Designing a minibinder for a gamma-butyrobetaine hydroxylase-like domain

The target is a gamma-butyrobetaine hydroxylase-like N-terminal domain-containing protein from Pseudomonadota.

Target sequence: MADEADWPIEIKLSRGGRILTVAWADGARHELAAELLRVESPSAEVQGHSAEQKTIVPGKRQVAIRDVQEVGSYAVRLVFDDGHSTGIYTWPALRAFGDEGAALFAAYEAALAERGLSRG

Starting binder: NVLRKLYERLRPYYSSYEDFLEDMARALNELKGDEPVRFDPPKPGRGVRSMTVRRVGGKLKIRVDSDDEIRTVTVPEKELRRDLKSL

Predicted complex (target, then binder):
């Protein structure tokens, strides 16, 4: 039941679009790299329809967020400078990125290495 | 207090709490439905390109567009208005 009380009191995008900062009502503060948010986008283009269909997206080291668009009162859409704009990031999703982002990114880097791909 | 916490986040753009209160009260009086209202701070904050407030679902969203960043700060409307009246 924490997700109804767990809404961001502040969302900040750095001018270069590389860092999205979220401050939460409980006092937590997360700095989320645009690259992490891009390669782990909740969009079906990335996640597919099952875990086995997830796309490992290379070459995004330099990606930036161009726009943060509110979706109702429960999420934001992030518009990236590579044309990707189909990801809807709910408040729980942003919280999870903040809490688990390092582990997610390490898994992503391992997945790239397994495939002989790079971040760019 | 919601009003004080909001001021803490917007403090760089105002020279005093009193200036902030005047600007906030004016902007809230001008709000109609969900249309954004532009702030006009009594003393301009450095690097601020614009500040607006809009109402969304019982909350007020204050957007600050500045040289270094774009921020959206969210505060519950009823509690903010209550705190303003208690002054």
């Amino acid at each position: 039941m924490a997700d109804e009380a767990d809404w961001p009191i502040e969302i900040k995008l750095s001018r270069g679009g590389r860092i999205l900062t979220v401050a939460w009502a409980d006092g937590a503060r997360h700095e989320l790299a645009a690259e992490l948010l891009r390669v782990e986008s909740p969009s079906a283009e990335v996640q597919g329809h099952s875990a086995e269909q997830k796309t490992i997206v290379p070459g995004k080291r330099q990606v930036a967020i161009r726009d943060v668009q509110e979706v109702g009162s429960y999420a934001v859409r992030l518009v990236f400078d590579d044309g990707h704009s189909t990801g809807i990031y709910t408040w729980p999703a942003l919280r999870a990125f903040g809490d688990e982002g390092a582990a997610l990114f390490a898994a992503y880097e391992a997945a790239l290495a397994e495939r002989g791909l790079s971040r760019g | 207090n919601v009003l004080r916490k909001l001021y803490e986040r917007l403090r760089p753009y105002y020279s005093s709490y009193e200036d902030f209160l005047e600007d906030m009260a004016r902007a809230l009086n001008e709000l109609k439905g969900d249309e954004p209202v532009r702030f006009d701070p009594p003393k301009p904050g450095r690097g601020v390109r614009s500040m607006t407030v809009r109402r969304v679902g019982g909350k007020l969203k204050i957007r600050v567009d500045s040289d270094d960043e774009i921020r959206t700060v969210t505060v519950p409307e009823k509690e903010l208005r209550r705190d303003l009246k208690s002054l």

Nothing here is measured in an assay; all structures and effects on binding are a model's predictions.

Q: What do Glu69Lys and Ile70Glu do to the starting binder?

A: The predicted effect is strongly negative. Both sit in the binder's fourth strand, which pairs with the target backbone. Originally, Glu69 forms a salt bridge with target Lys12, while Ile70 hydrogen-bonds to the backbone of target Leu13 and rests against Arg15. The mutant cannot be placed reliably on the target. Repulsion between the lysines may contribute, and both mutations are dropped.

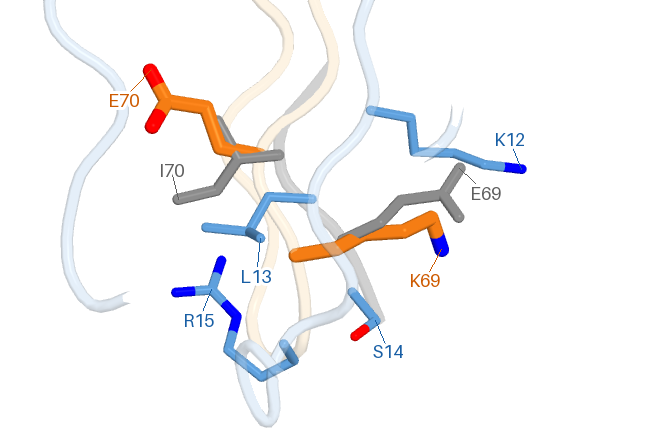
Glu69Lys and Ile70Glu are overlaid on the earlier pose, with old side chains gray, new ones orange and target Lys12 to Arg15 blue. In every panel, a dashed line is a polar contact in that particular model; some don't hold up in repeat predictions, and the text doesn't count them.

Q: How do Arg71Pro and Thr72Tyr fare further along that strand?

A: They are predicted to be strongly deleterious. In the starting binder, Arg71 forms a salt bridge with target Glu10 and touches Lys12, and Thr72 pairs with the backbone of target Ile11. No convincing bound arrangement emerges after the change, and this step cannot apportion the blame.

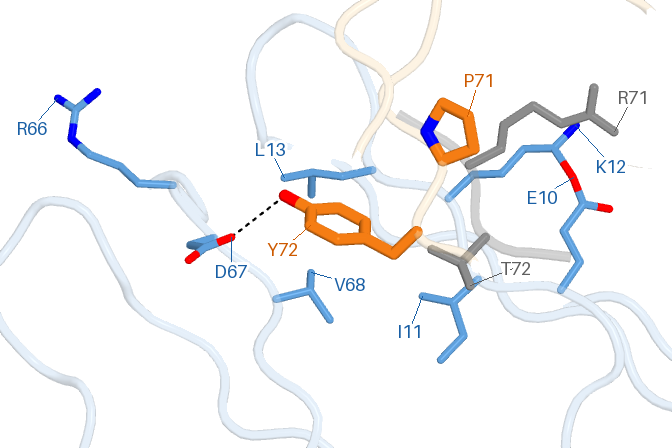
Arg71Pro and Thr72Tyr are shown near target Glu10, Ile11, Lys12 and Val68.

Q: What about Ile70Val alone?

A: It is predicted to be neutral, so isoleucine stays. The shorter valine keeps the backbone bond to target Leu13 but no longer reaches target Arg15, suggesting that this side-chain contact matters little.

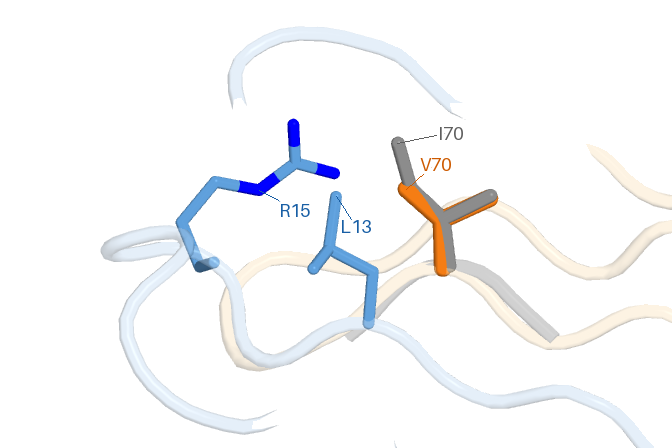
Ile70Val is shown beside target Leu13 and Arg15.

Q: What happens when Ile70Val accompanies Arg71Pro?

A: The predicted effect is negative. Val70 still pairs with target Leu13, and Pro71 touches target Glu10 and Lys12, but the salt bridge to Glu10 is gone. A new one between binder Arg63 and target Asp67 apparently does not compensate.

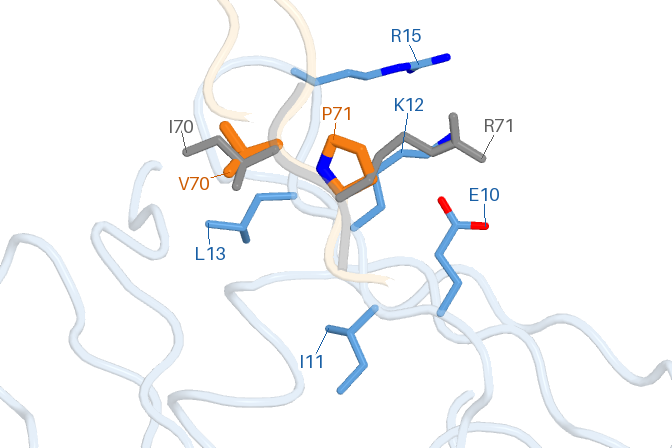
Ile70Val and Arg71Pro appear with target Glu10, Lys12, Leu13 and Arg15.

Q: And Arg71Pro by itself?

A: It is predicted to be strongly deleterious, leaving no dependable placement on the target. Proline removes the charge facing target Glu10 and generally fits strands poorly. The contacts do not explain why the damage is milder alongside Ile70Val. The starting binder remains the best design so far.

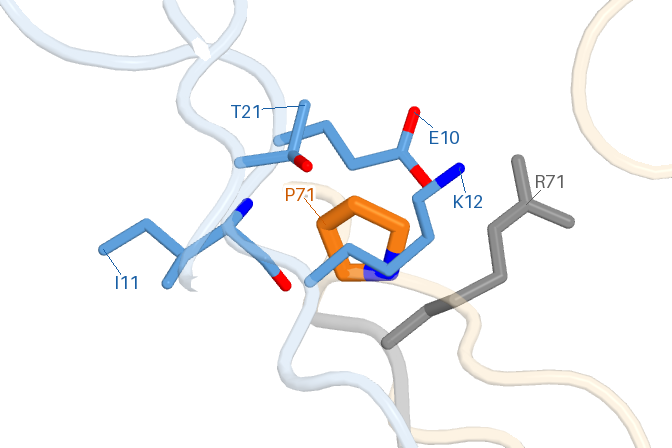
Arg71Pro is overlaid on the earlier pose near target Glu10, Ile11 and Lys12.

Q: What follows from Asp68Glu and Thr74Tyr?

A: The predicted effect is positive, and both are carried forward. Loop residue 68 keeps its backbone bond to target Arg15. In the fourth strand, Tyr74 retains threonine's contact with target Trp7 and backbone bond to Ile9, while also reaching target Pro8 and Ile11 and hydrogen-bonding to Glu70. A large ring with a polar tip seems to suit this patch, although the mutations are not tested separately.

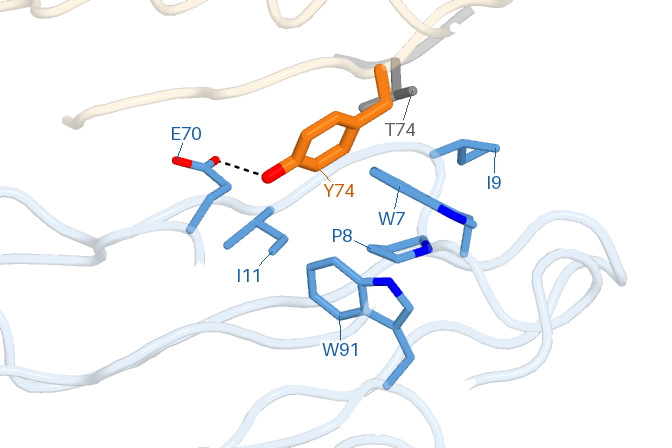
Thr74Tyr is shown among target Trp7, Pro8, Ile11 and Glu70.

Q: How do the loop mutations Gly57Thr and Glu68Ser affect this new design?

A: They are predicted to be neutral and are not kept. Thr57 touches target Ser73, where glycine has no lasting contact. Ser68 preserves the bond to target Arg15, which runs between backbones and so probably depends little on the side chain.

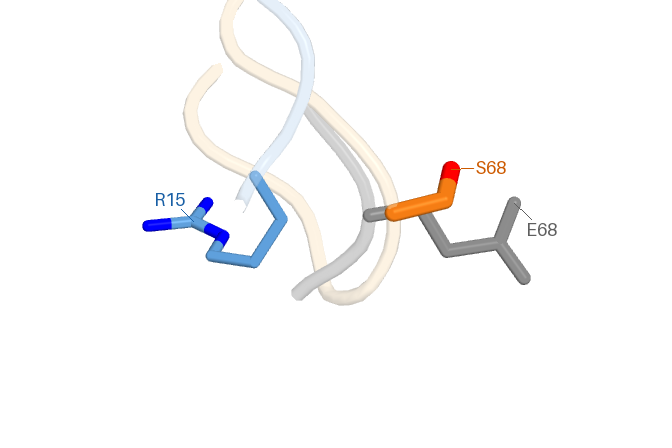
Glu68Ser is shown next to target Arg15.

Q: What does Lys59Ile do in the third strand?

A: Its predicted effect is negative, so lysine stays. Both residues lie against target Trp7, and binder Tyr74 even adds contact with target Ile9, so the contacts do not explain the result. A flexible, positive side chain may simply suit this site better.

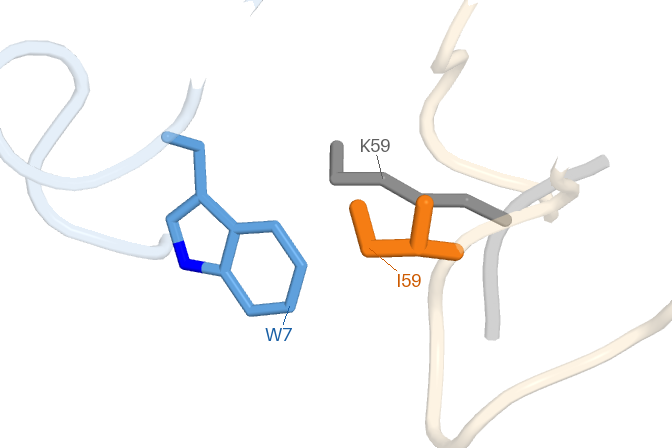
Lys59Ile is shown beside target Trp7.

Q: How does the binder respond to Arg9Gly and Arg71Ala?

A: The pair is predicted to be strongly deleterious. Arg9, in the first helix, leans on target Ile9, and both arginines form salt bridges with target Glu10. Gly9 loses touch with the target, and Ala71 meets only target Lys12. Leaving Glu10 without these partners is a likely cause, though glycine may also loosen the helix.

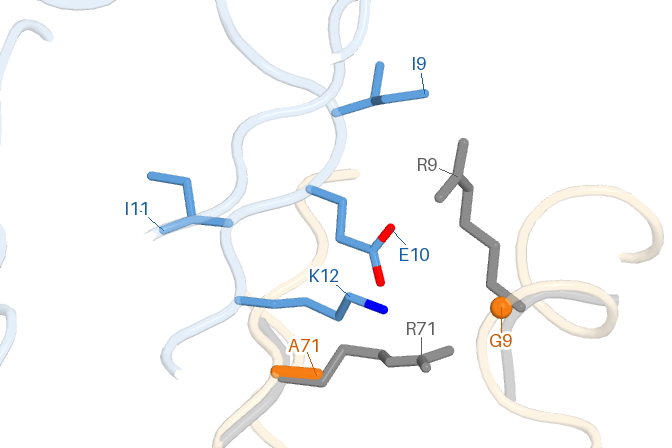
Arg9Gly and Arg71Ala appear with target Ile9 to Lys12.

Q: What if Arg71Ala comes with Glu69Trp instead?

A: The predicted effect is negative. Trp69 spreads over target Lys12, Leu13 and Ser14, and binder Ile70 regains contact with target Arg15. However, positions 69 and 71 give up their salt bridges to target Lys12 and Glu10, respectively. Extra packing seems a poor substitute for matched charges here.

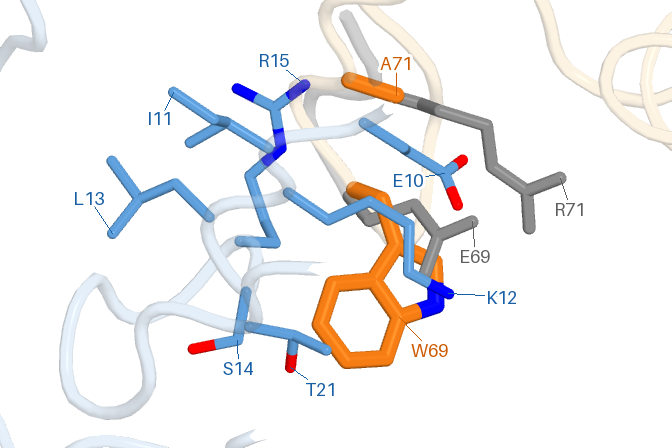
Glu69Trp and Arg71Ala are shown along target Glu10 to Arg15.

Q: What comes of Thr72Tyr with Tyr74Ile?

A: This step is predicted to be deleterious. The backbone bonds survive, and Tyr72 adds packing against target Ile11 and Val68. Ile74 touches target Trp7, Pro8 and Ile9, but lacks tyrosine's contact with Ile11 and hydrogen bond to Glu70. Those losses may outweigh the gains, or Tyr72 may be too bulky.

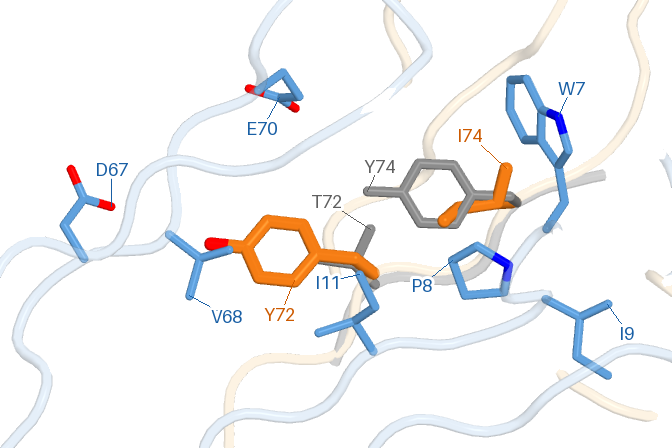
Thr72Tyr and Tyr74Ile appear near target Trp7, Ile11, Val68 and Glu70.

Q: How does Tyr74His compare with the best design so far?

A: The predicted effect is strongly negative. Histidine keeps the backbone bond to target Ile9 and adds a hydrogen bond to the Pro8 backbone. It loses the packing against target Trp7, Pro8 and Ile11 and the bond to Glu70, suggesting that a smaller, more polar ring cannot cover this largely hydrophobic patch.

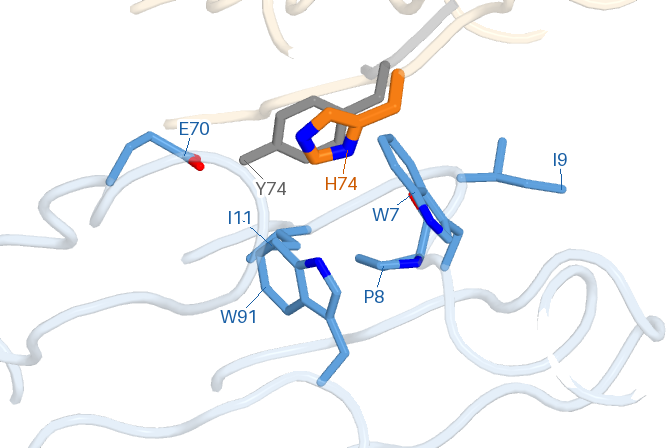
Tyr74His is shown among target Trp7, Pro8, Ile9, Ile11 and Glu70.

Q: What about Thr72Ile with Tyr74Arg?

A: Together they are predicted to be neutral and are not adopted. Ile72 reaches target Val68, while the long Arg74 lies against target Trp7 and Trp91 and forms a salt bridge with Glu70. Binder Arg63 also engages target Asp67 and Val68. Possibly offsetting this, position 74 lets go of target Pro8 and Ile11, and binder Glu69 loses its salt bridge to target Lys12.

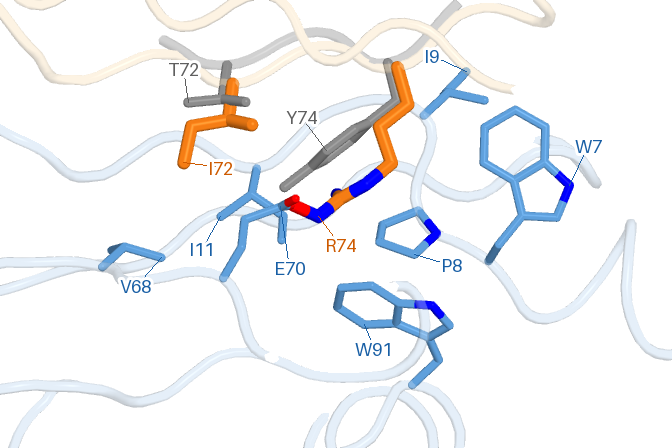
Thr72Ile and Tyr74Arg appear with target Trp7, Val68, Glu70 and Trp91.

Q: What does Thr72Ile do alone?

A: It is predicted to be beneficial and joins the best design so far. Isoleucine keeps threonine's strand-friendly branching and backbone bond to target Ile11, and adds hydrophobic contact with target Val68, a plausible source of the gain. Binder Arg63 forms a salt bridge with target Asp67 and a hydrogen bond to the Val68 backbone, while Tyr74 trades target Ile11 for Trp91. Comparison with the previous step favors tyrosine over arginine at 74.

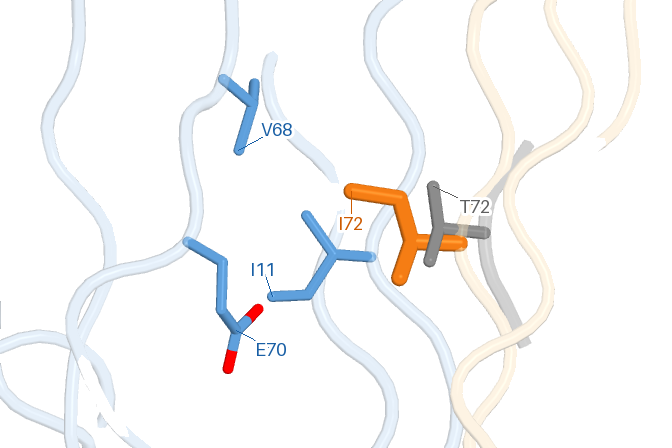
Thr72Ile is shown near target Ile11, Val68 and Glu70.

Q: How do Glu68Lys and Tyr74Glu fare?

A: Their predicted effect is strongly negative. Both positions keep their backbone bonds, but Glu74 loses the ring's contacts with target Trp7, Pro8 and Trp91. It also brings a negative charge toward target Glu70, making it the likelier culprit, though it is not tested alone.

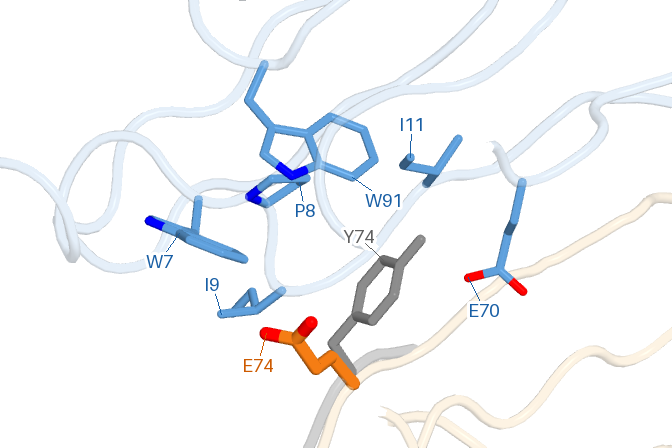
Tyr74Glu is shown among target Trp7, Pro8, Glu70 and Trp91.

Q: What is the effect of Lys61Asn and Arg71Lys?

A: They are predicted to be beneficial, and both are kept. In the third strand, Asn61 replaces a salt bridge to target Glu70 with a hydrogen bond. Lys71 holds the salt bridge to target Glu10 without arginine's close approach to the positive target Lys12. Binder Tyr74 also gains packing against target Ile11 and Glu70. Less repulsion and a snugger ring may both help, but neither mutation can be credited alone.

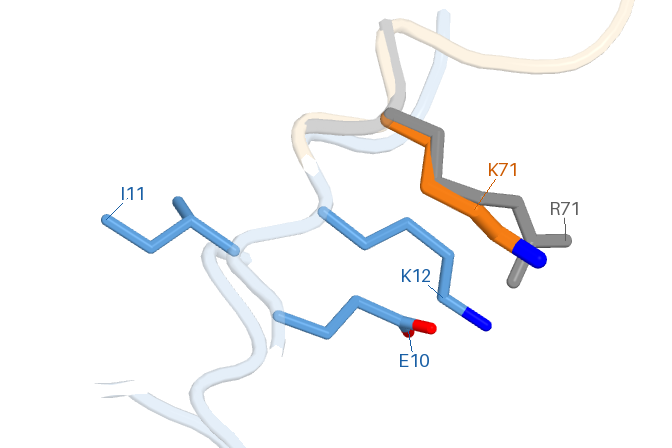
Arg71Lys is shown beside target Glu10, Ile11 and Lys12.

Q: What do Asp67Glu and Ile70Glu do to the binder?

A: The predicted effect is negative, and neither is kept. Binder loop residue 67 only grazes target Arg15 in either form. Binder Glu70 retains the backbone bond to target Leu13 but loses isoleucine's packing there and sits near target Asp67, which probably repels it. Contacts of binder Val56 with target Trp7 and binder Tyr74 with target Trp91 also disappear.

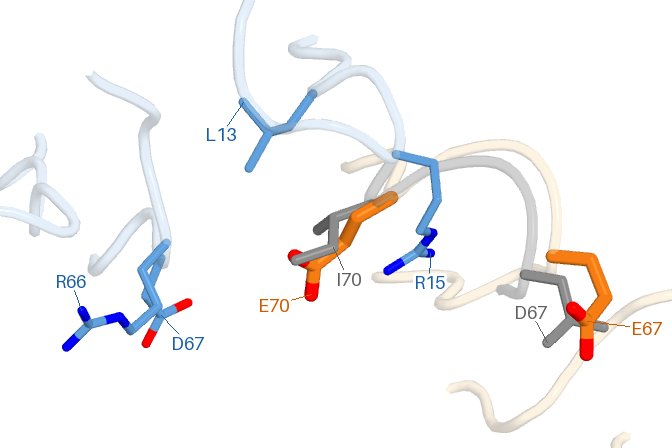
Binder mutations Asp67Glu and Ile70Glu appear with target Leu13, Arg15, Arg66 and Asp67.

The best design overall carries Lys61Asn, Asp68Glu, Arg71Lys, Thr72Ile and Thr74Tyr. It is predicted to be far better than the start, with a confidently modelled interface.

Final binder: NVLRKLYERLRPYYSSYEDFLEDMARALNELKGDEPVRFDPPKPGRGVRSMTVRRVGGKLNIRVDSDEEIKIVYVPEKELRRDLKSL

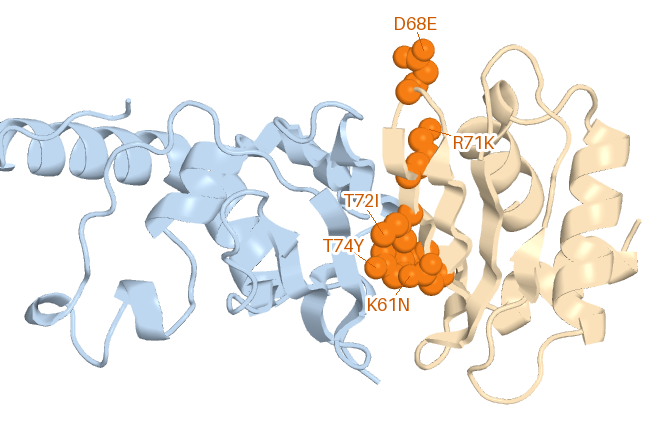
The final complex shows the target in pale blue and the binder in pale orange, with mutated side chains as orange spheres.

The predictions favor a binder strand whose positions 70, 72 and 74 pair with the backbone of target Leu13, Ile11 and Ile9. The preferred side chains are isoleucine or valine at 70, isoleucine at 72 against target Val68, and tyrosine at 74, covering target Trp7, Pro8, Ile11 and Trp91 while hydrogen-bonding to Glu70.

Around that strand, the favored design matches charges: binder Arg9 and Lys71 meet target Glu10, binder Glu69 meets target Lys12, binder Arg63 meets target Asp67, and binder Asp65 meets target Arg15. Binder Lys59 reaches target Glu4 and Trp7, and binder Asn61 offers target Glu70 a hydrogen bond. Loop position 68 works through its backbone and appears more tolerant. The predictions argue against proline at 71, isoleucine at 59 and histidine at 74, and against combinations that put glutamate at 70 or 74 or strip target Glu10 of its positive partners.